Mutations in a minibinder against a GH26 domain-containing protein

The target is a GH26 domain-containing protein from Bifidobacterium.

Target sequence, possibly one domain of the protein: MDWQVEHDKDSAELFYSTYTAQLSSKRKGMEAEGKTWNYRDILAQFITMHNKNSNVLLIWSGDWPAYSSNSDKYYVILAGEGFDSTDEAWNWCKANNYGPNDCMPIDLQ

Starting binder sequence: PSPELKARFRAVTDRFLDLLERVQEGNGDEATIVEIVDDAAELARLLAAIGSPERLRTWRTLHVLAQEQLASYRRRKAQQ

Predicted complex (target, then binder):
């Protein structure tokens, strides 16, 4: 987990002034998708998403202002593509066959 | 696709994920990280045999990442 976050951090900084897409937000112990998530589930999801799109990035929400108001911190998977608007991000979500609950625009700021 | 290759791929993936969780929780040592590197290399080899280039790219990336972390671990240990 943390190895991948460290590796992806510089790449995620490239989207600080644009929109990108959030594909997942999970933490150890949360209930989602019919199960309780642990670190291996989160990493397995990242691997699956990276197989589909090699640009995806793993971030820790505690490192980014967009999540600063949340008391809980999450491992977040980003599309790793920059967009000028939320409409472009939504269009990317649809073009890649993500449902509206599985992909959304995000501004990391 | 060979059922034996798929079963081996799953078994090595499960070990890789278990070892990474151990490291994430602060319970990994150098031998644990060496096993992670070896498992990532084995997974890349298995995927080359299966013929899945998009999946192979992911595991080659993870293998390189694990190698970098092993080198980093060894540098920190040598400075102690």
């Amino acid at each position: 987990m943390d190895w991948q976050v460290e590796h992806d951090k510089d790449s995620a900084e490239l989207f600080y002034s644009t929109y990108t897409a959030q594909l997942s937000s999970k933490r150890k112990g949360m209930e989602a998708e019919g199960k309780t998530w642990n670190y291996r589930d989160i990493l397995a999801q990242f691997i699956t998403m990276h197989n589909k799109n090699s640009n995806v990035l793993l971030i820790w929400s505690g490192d980014w202002p967009a999540y600063s108001s949340n008391s809980d911190k999450y491992y977040v998977i980003l599309a790793g593509e920059g967009f000028d608007s939320t409409d472009e991000a939504w269009n990317w979500c649809k073009a890649n066959n993500y449902g509206p609950n599985d992909c959304m625009p995000i501004d990391l700021q | 696709p060979s059922p034996e290759l798929k079963a081996r791929f799953r078994a090595v993936t499960d070990r890789f994920l278990d070892l990474l969780e151990r490291v994430q929780e602060g319970n990994g040592d150098e031998a644990t990280i060496v096993e992670i590197v070896d498992d990532a290399a084995e997974l890349a080899r298995l995927l080359a045999a299966i013929g899945s280039p998009e999946r192979l790219r992911t595991w080659r990336t993870l293998h390189v990442l694990a190698q970098e972390q092993l080198a980093s671990y060894r540098r920190r240990k040598a400075q102690q």

All structures and effects on binding described here are a prediction model's estimates, presumably reasonable but never measured.

Trial 1 makes E54L and L62F in helix 3 of the starting binder. Their predicted effect is to reduce binding, so the starting design remains the incumbent, the best design so far. Binder position 54 only grazes target Asn51, as either glutamate or leucine. Binder Leu62 rests against target Ile47, and the larger phenylalanine keeps that contact while also reaching target Phe46. Meanwhile, binder Thr58 loses its packing against Ile47. The ring may crowd this patch, although the mutations are not tested separately. An added hydrophobic contact does not guarantee a better design.

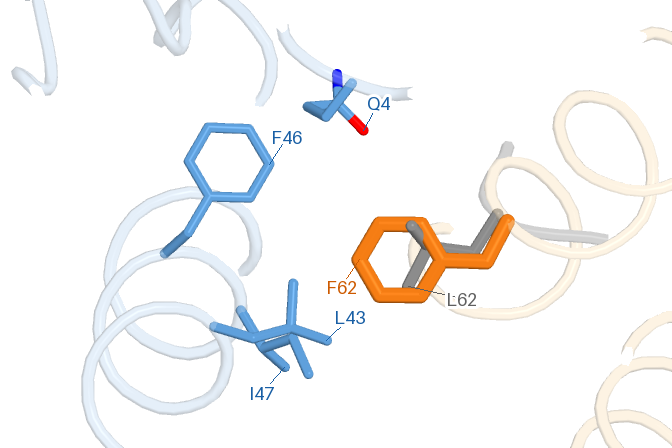
L62F is shown with target Gln4, Leu43, Phe46 and Ile47, with the old side chain in gray, the new one in orange and target residues in blue. Here and below, any dashes link polar atoms that lie close in one sampled model; only those that persist from model to model count as bonds in the text.

Trial 2 makes Q69G in helix 3. Judged against the incumbent, it is predicted to confer greatly diminished binding. Binder Gln69 lies against target Trp3 and hydrogen bonds to both Trp3 and Glu6. With glycine there, the binder can no longer be placed reliably on the target. Glycine removes the side chain and also tends to loosen a helix, and either effect could contribute.

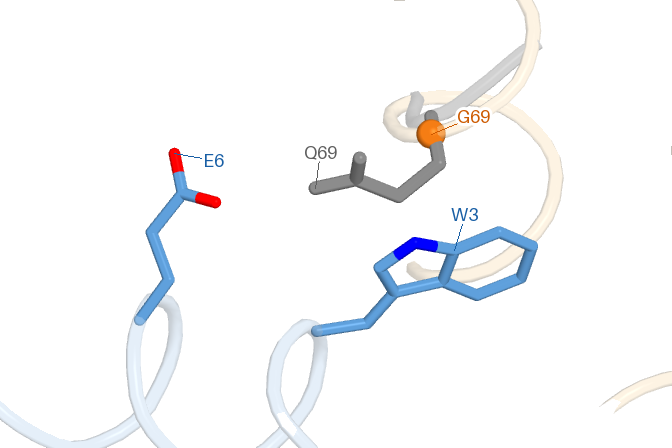
Q69G is shown with target Trp3 and Glu6, with the variant laid onto the earlier design's pose.

Trial 3 makes T61S, also in helix 3. For the binder carrying it, predicted association with the target is favored over the incumbent, and the mutation is carried forward. Serine keeps the hydroxyl of threonine and drops its methyl group. Neither residue touches the target consistently, so the contacts do not explain the gain.

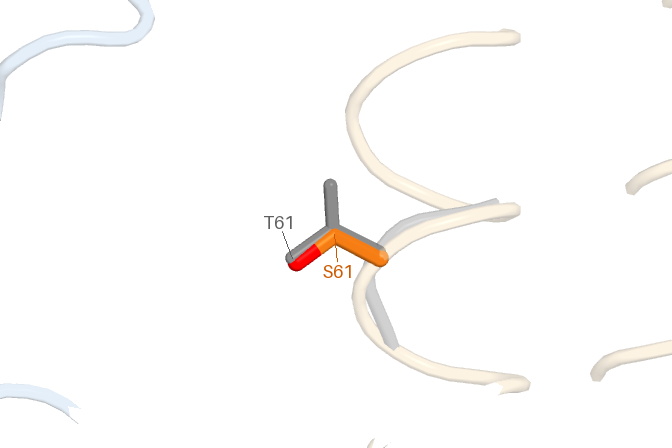
T61S is shown on the binder, with no target residue close enough to be drawn.

Trial 4 combines Q24T in helix 1 with T58N in helix 3. Following these mutations, the binder is predicted to bind far more weakly, and neither is kept. In the incumbent, Gln24 packs against target Met1 and Tyr39 and hydrogen bonds to Tyr75 and to Asp2, including its backbone. Binder Thr58 sits against target Ile47 and His50 and hydrogen bonds to His50 and Asn51. The variant has no dependable bound arrangement. Threonine may be too short to reach the partners of Gln24, while asparagine presents different polar geometry from Thr58. Either change could be responsible.

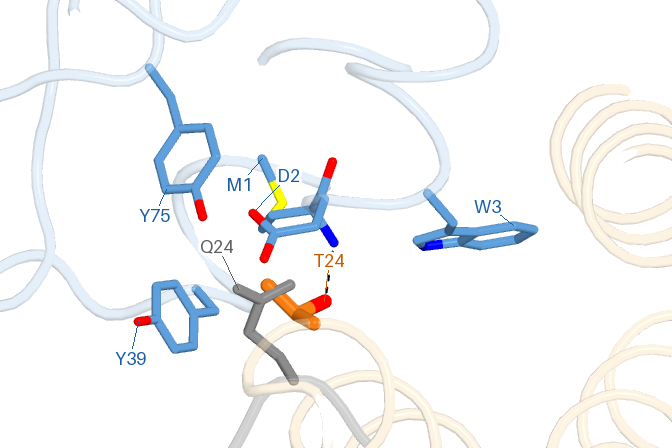
Q24T is shown with target Met1, Asp2, Trp3, Tyr39 and Tyr75.

Trial 5 makes W59I in helix 3. In terms of predicted binding, this is a large step backward from the incumbent. Binder Trp59 packs against target Ile47, and with isoleucine in its place the position of the binder becomes uncertain. Both side chains are hydrophobic, so that property alone seems insufficient. The broad indole ring probably supplies reach and surface that a short, branched side chain cannot. Trp59 stays.

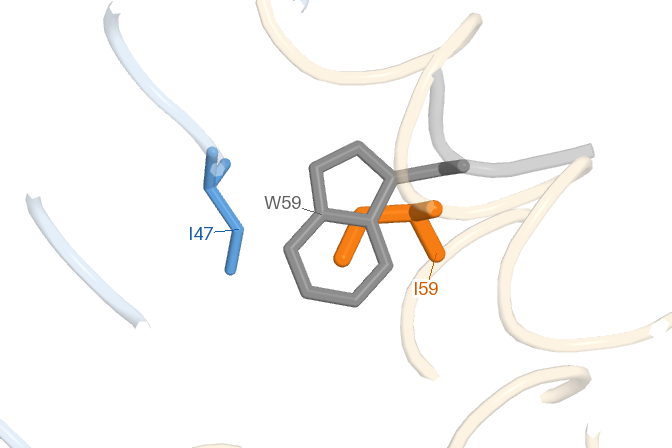
W59I is shown with target Ile47.

Trial 6 examines L65V in helix 3, and the computed result is a gain in binding over the incumbent. Valine packs against the same target residues as leucine: Trp3, Gln4 and His7. The differences appear nearby, where binder Glu68 gains a hydrogen bond to target His7 and binder Gln69 loses its bond to Trp3. The shorter side chain may let this part of the helix settle differently against the target. The new incumbent carries T61S and L65V.

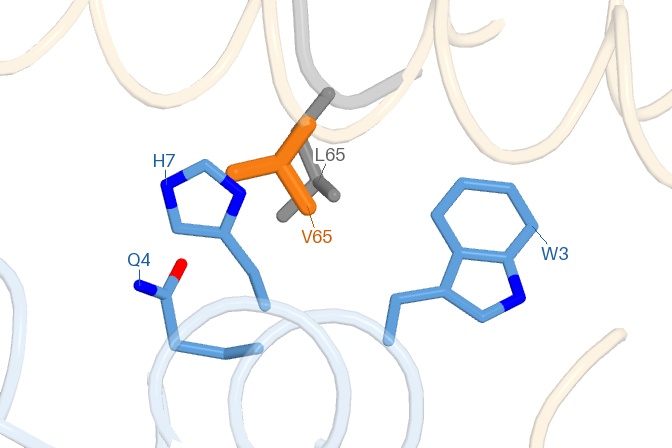
L65V is shown with target Trp3, Gln4 and His7.

Trial 7 pairs E68L with Q69I in helix 3. Their predicted effect is to reduce binding sharply, and the incumbent stands. Binder Glu68 hydrogen bonds to target His7, while binder Gln69 bonds to target Glu6 and leans on Trp3. Leucine and isoleucine side chains cannot make hydrogen bonds, and no trustworthy complex emerges for the variant. Together with Q69G, this suggests that glutamine suits position 69, though the share of E68L in the loss is unknown.

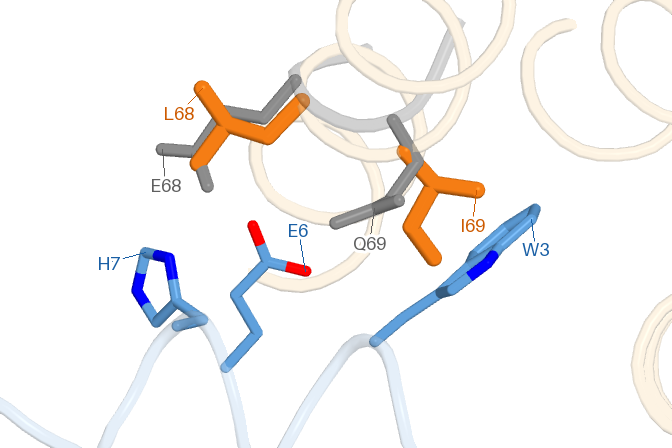
E68L and Q69I are shown with target Trp3, Glu6 and His7, with the variant laid onto the earlier design's pose.

Trial 8 makes R55H and T58N in helix 3. Judged against the incumbent, the pair confers greatly diminished binding in the prediction and is dropped. Binder Arg55 only brushes target Asn51, whereas binder Thr58 packs against target Ile47 and His50 and hydrogen bonds to His50 and Asn51, including the latter's backbone. How the variant would sit on the target is unclear. T58N has now appeared in two large losses, which makes it the likelier cause, but it has not been tested alone.

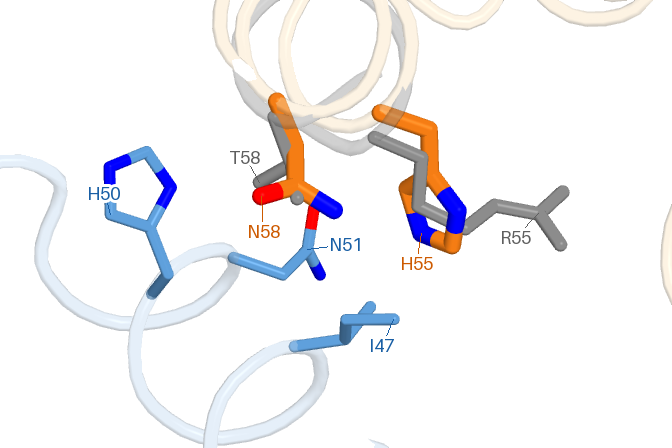
T58N and R55H are shown with target Ile47, His50 and Asn51.

Trial 9 makes E54Q in helix 3. For this binder, modelled association with the target is on par with the incumbent, which is retained. Glutamine removes the negative charge while keeping nearly the same shape, and both residues make only glancing contact with target Asn51. The charge seems to matter little here. That points tentatively to L62F as the trouble in trial 1, although leucine at position 54 is a bigger change than glutamine.

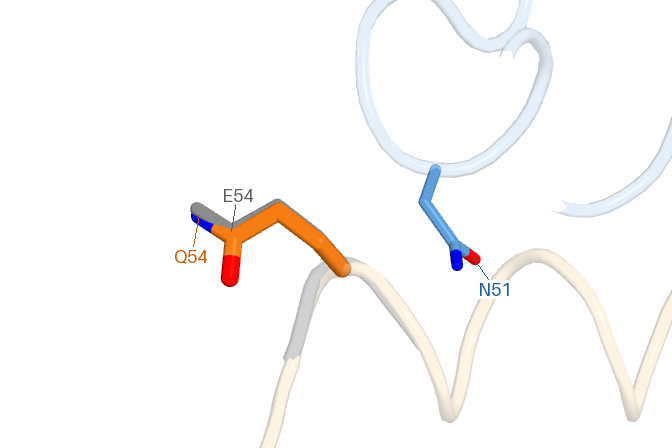
E54Q is shown with target Asn51.

Trial 10 makes D14P in helix 1. Following this mutation, the binder is expected to bind more weakly, so Asp14 stays. The aspartate forms a salt bridge with target Arg40, which proline scarcely reaches. Further along the helix, binder Leu17 loses its packing against target Leu43, and binder Glu25 loses its packing against target Tyr39. Proline lacks both the charge and the backbone amide hydrogen that a regular helix uses, so the lost salt bridge is plausibly compounded by a distorted helix.

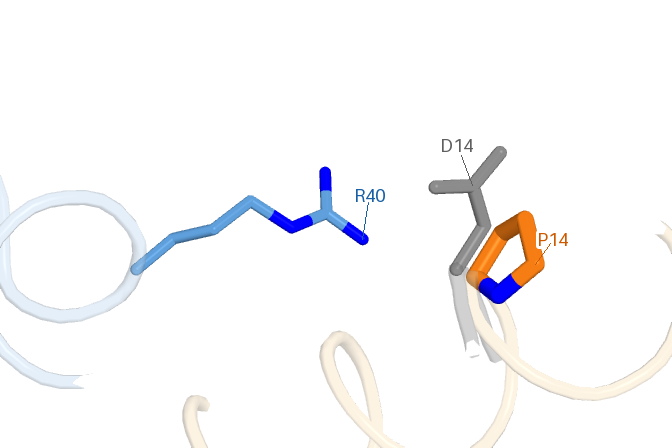
D14P is shown with target Arg40.

Trial 11 makes R55K in helix 3. In terms of predicted binding, it is neither a gain nor a loss, and the incumbent is unchanged. Lysine keeps the positive charge and, like arginine, just skims target Asn51. A conservative exchange at so light a contact apparently has little to disturb.

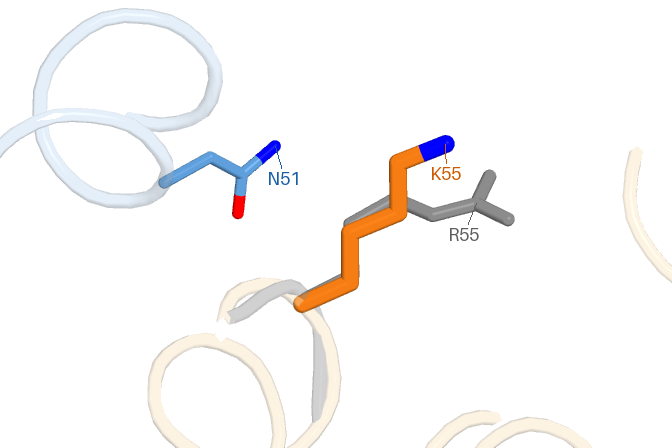
R55K is shown with target Asn51.

Trial 12 examines L20S in helix 1 together with L47A in helix 2, and the computed result is a gain in binding over the incumbent. Binder Leu20 packs against target Trp3 and Leu43, whereas serine keeps only a faint contact with Leu43. Binder position 47, distinct from target Ile47, has no consistent target contact before or after. Elsewhere, binder Leu17 gains packing against target Ala44, and binder Glu21 gains packing against target Asn38 and a hydrogen bond to the backbone of Tyr39. In exchange, binder Ile33 and Ile36 come away from target Trp3, and binder Thr58 from target Ile47.

Smaller side chains may allow helix 1 to shift into a better fit, but neither mutation can be credited alone. The Thr58 packing lost here is also lost in trial 1, so its absence need not spoil a design. Both mutations join T61S and L65V in the incumbent.

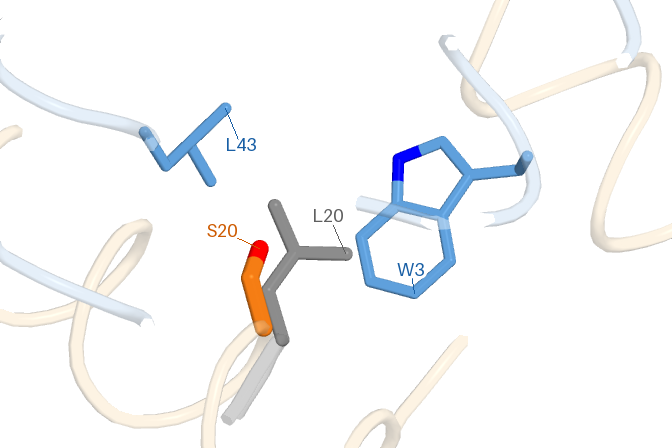
L20S is shown with target Trp3 and Leu43.

Trial 13 makes E25D in helix 1. It is predicted to do essentially nothing to binding and is not adopted. Aspartate is one methylene shorter than glutamate, yet it preserves the salt bridge with target Lys28 and the packing against target Tyr39. The flexible lysine can probably accommodate either length of acid.

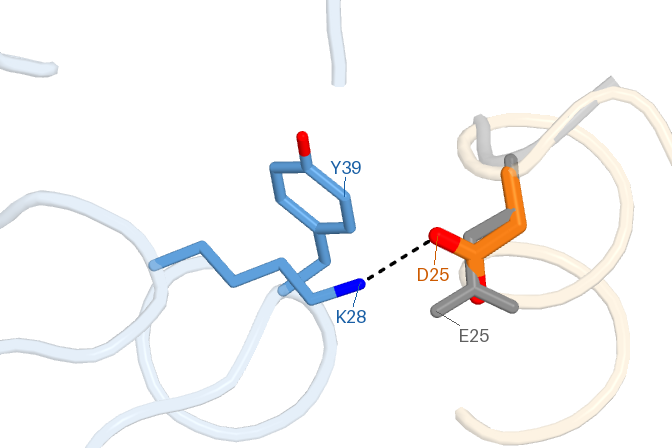
E25D is shown with target Lys28 and Tyr39.

Trial 14 makes R55K again, now in a binder that carries L20S and L47A. Judged against this incumbent, it confers no change in predicted binding, and Arg55 remains. Both residues again make only marginal contact with target Asn51, so the rearranged interface appears just as tolerant of the exchange.

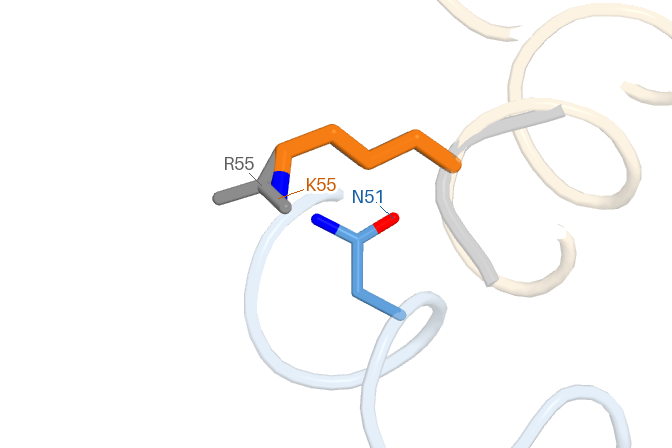
R55K is shown in close-up with target Asn51.

Trial 15 makes L17H in helix 1. For the binder carrying it, predicted association is strongly disfavored relative to the incumbent. Binder Leu17 nestles against target Arg40, Leu43 and Ala44, a surface that can be largely nonpolar because arginine has a hydrocarbon stem. With histidine, the prediction settles on no reliable placement. A flat, polar ring probably matches this patch poorly in both shape and chemistry, and leucine is kept.

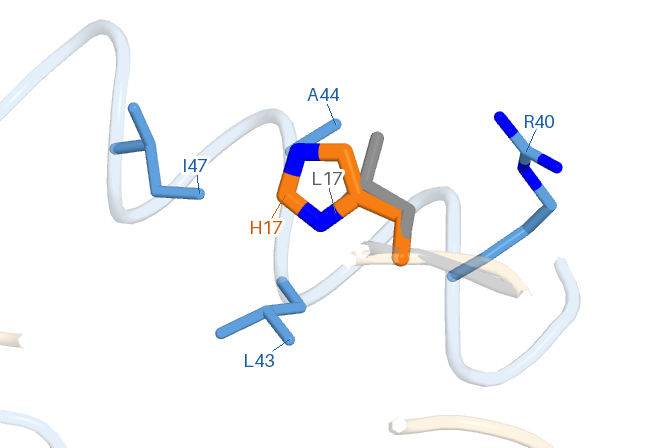
L17H is shown with target Arg40, Leu43, Ala44 and Ile47, with the variant laid onto the earlier design's pose.

Trial 16 makes R55M in helix 3. In terms of predicted binding, it is neither a gain nor a loss, and the incumbent stays. The light contact of arginine with target Asn51 gives way to a backbone hydrogen bond with that residue. At the same time, binder Glu54 loses its packing against Asn51, and binder Thr58 loses a hydrogen bond to it. These changes may offset each other, and a positive charge at position 55 appears unnecessary.

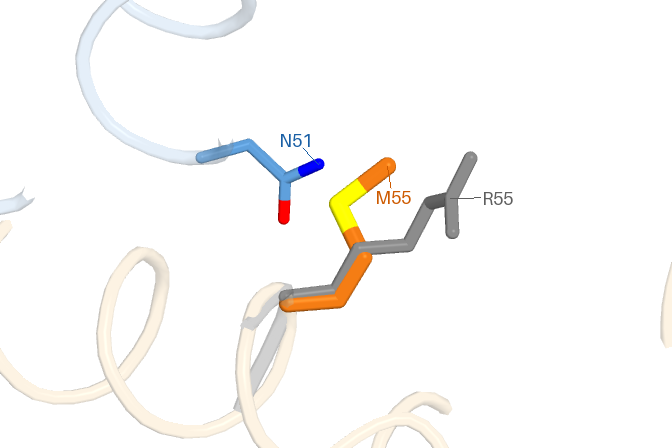
R55M is shown with target Asn51.

The best design overall is the incumbent from trial 12, which carries L20S, L47A, T61S and L65V and is predicted to bind far better than the start.

Final binder sequence: PSPELKARFRAVTDRFLDLSERVQEGNGDEATIVEIVDDAAELARLAAAIGSPERLRTWRSLHVVAQEQLASYRRRKAQQ

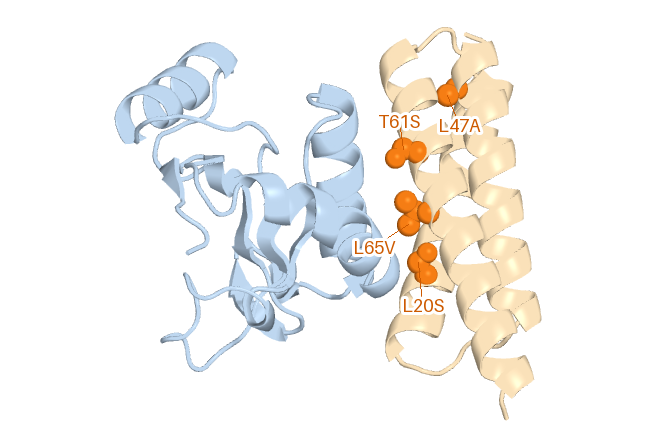
The whole final complex is shown with the target in pale blue, the binder in pale orange and the side chains that differ from the start as orange spheres.

On binder helix 1, the predictions favor a nonpolar leucine at position 17 against target Arg40, Leu43 and Ala44, flanked by the acidic Asp14 and Asp18, which pair with Arg40. Binder position 25 accepts either acid opposite target Lys28. The modelled interface also uses binder Glu21 against target Asn38 through Arg40, binder Val23 against target Trp3, and the long, polar Gln24 for hydrogen bonds to target Met1, Asp2 and Tyr75. Positions 18, 21 and 23 are untested, and position 24 changes only as part of a pair.

On helix 3, the predictions favor the large aromatic Trp59 and the aliphatic Leu62 against target Ile47, with the hydroxyl-bearing Thr58 beside target His50 and Asn51. Near target Trp3 and His7, they favor a compact valine at binder position 65 and the polar Glu68 and Gln69. Binder position 54 tolerates glutamine, and position 55 tolerates lysine or methionine. Smaller residues are favored at position 61 and, as a pair, at positions 20 and 47, despite having little or no target contact.

The predictions argue against proline at binder position 14, histidine at 17, isoleucine at 59 and glycine at 69. With less certainty, because the evidence comes from paired mutations, they also argue against shortening Gln24, placing asparagine at 58, enlarging Leu62 and making positions 68 and 69 hydrophobic.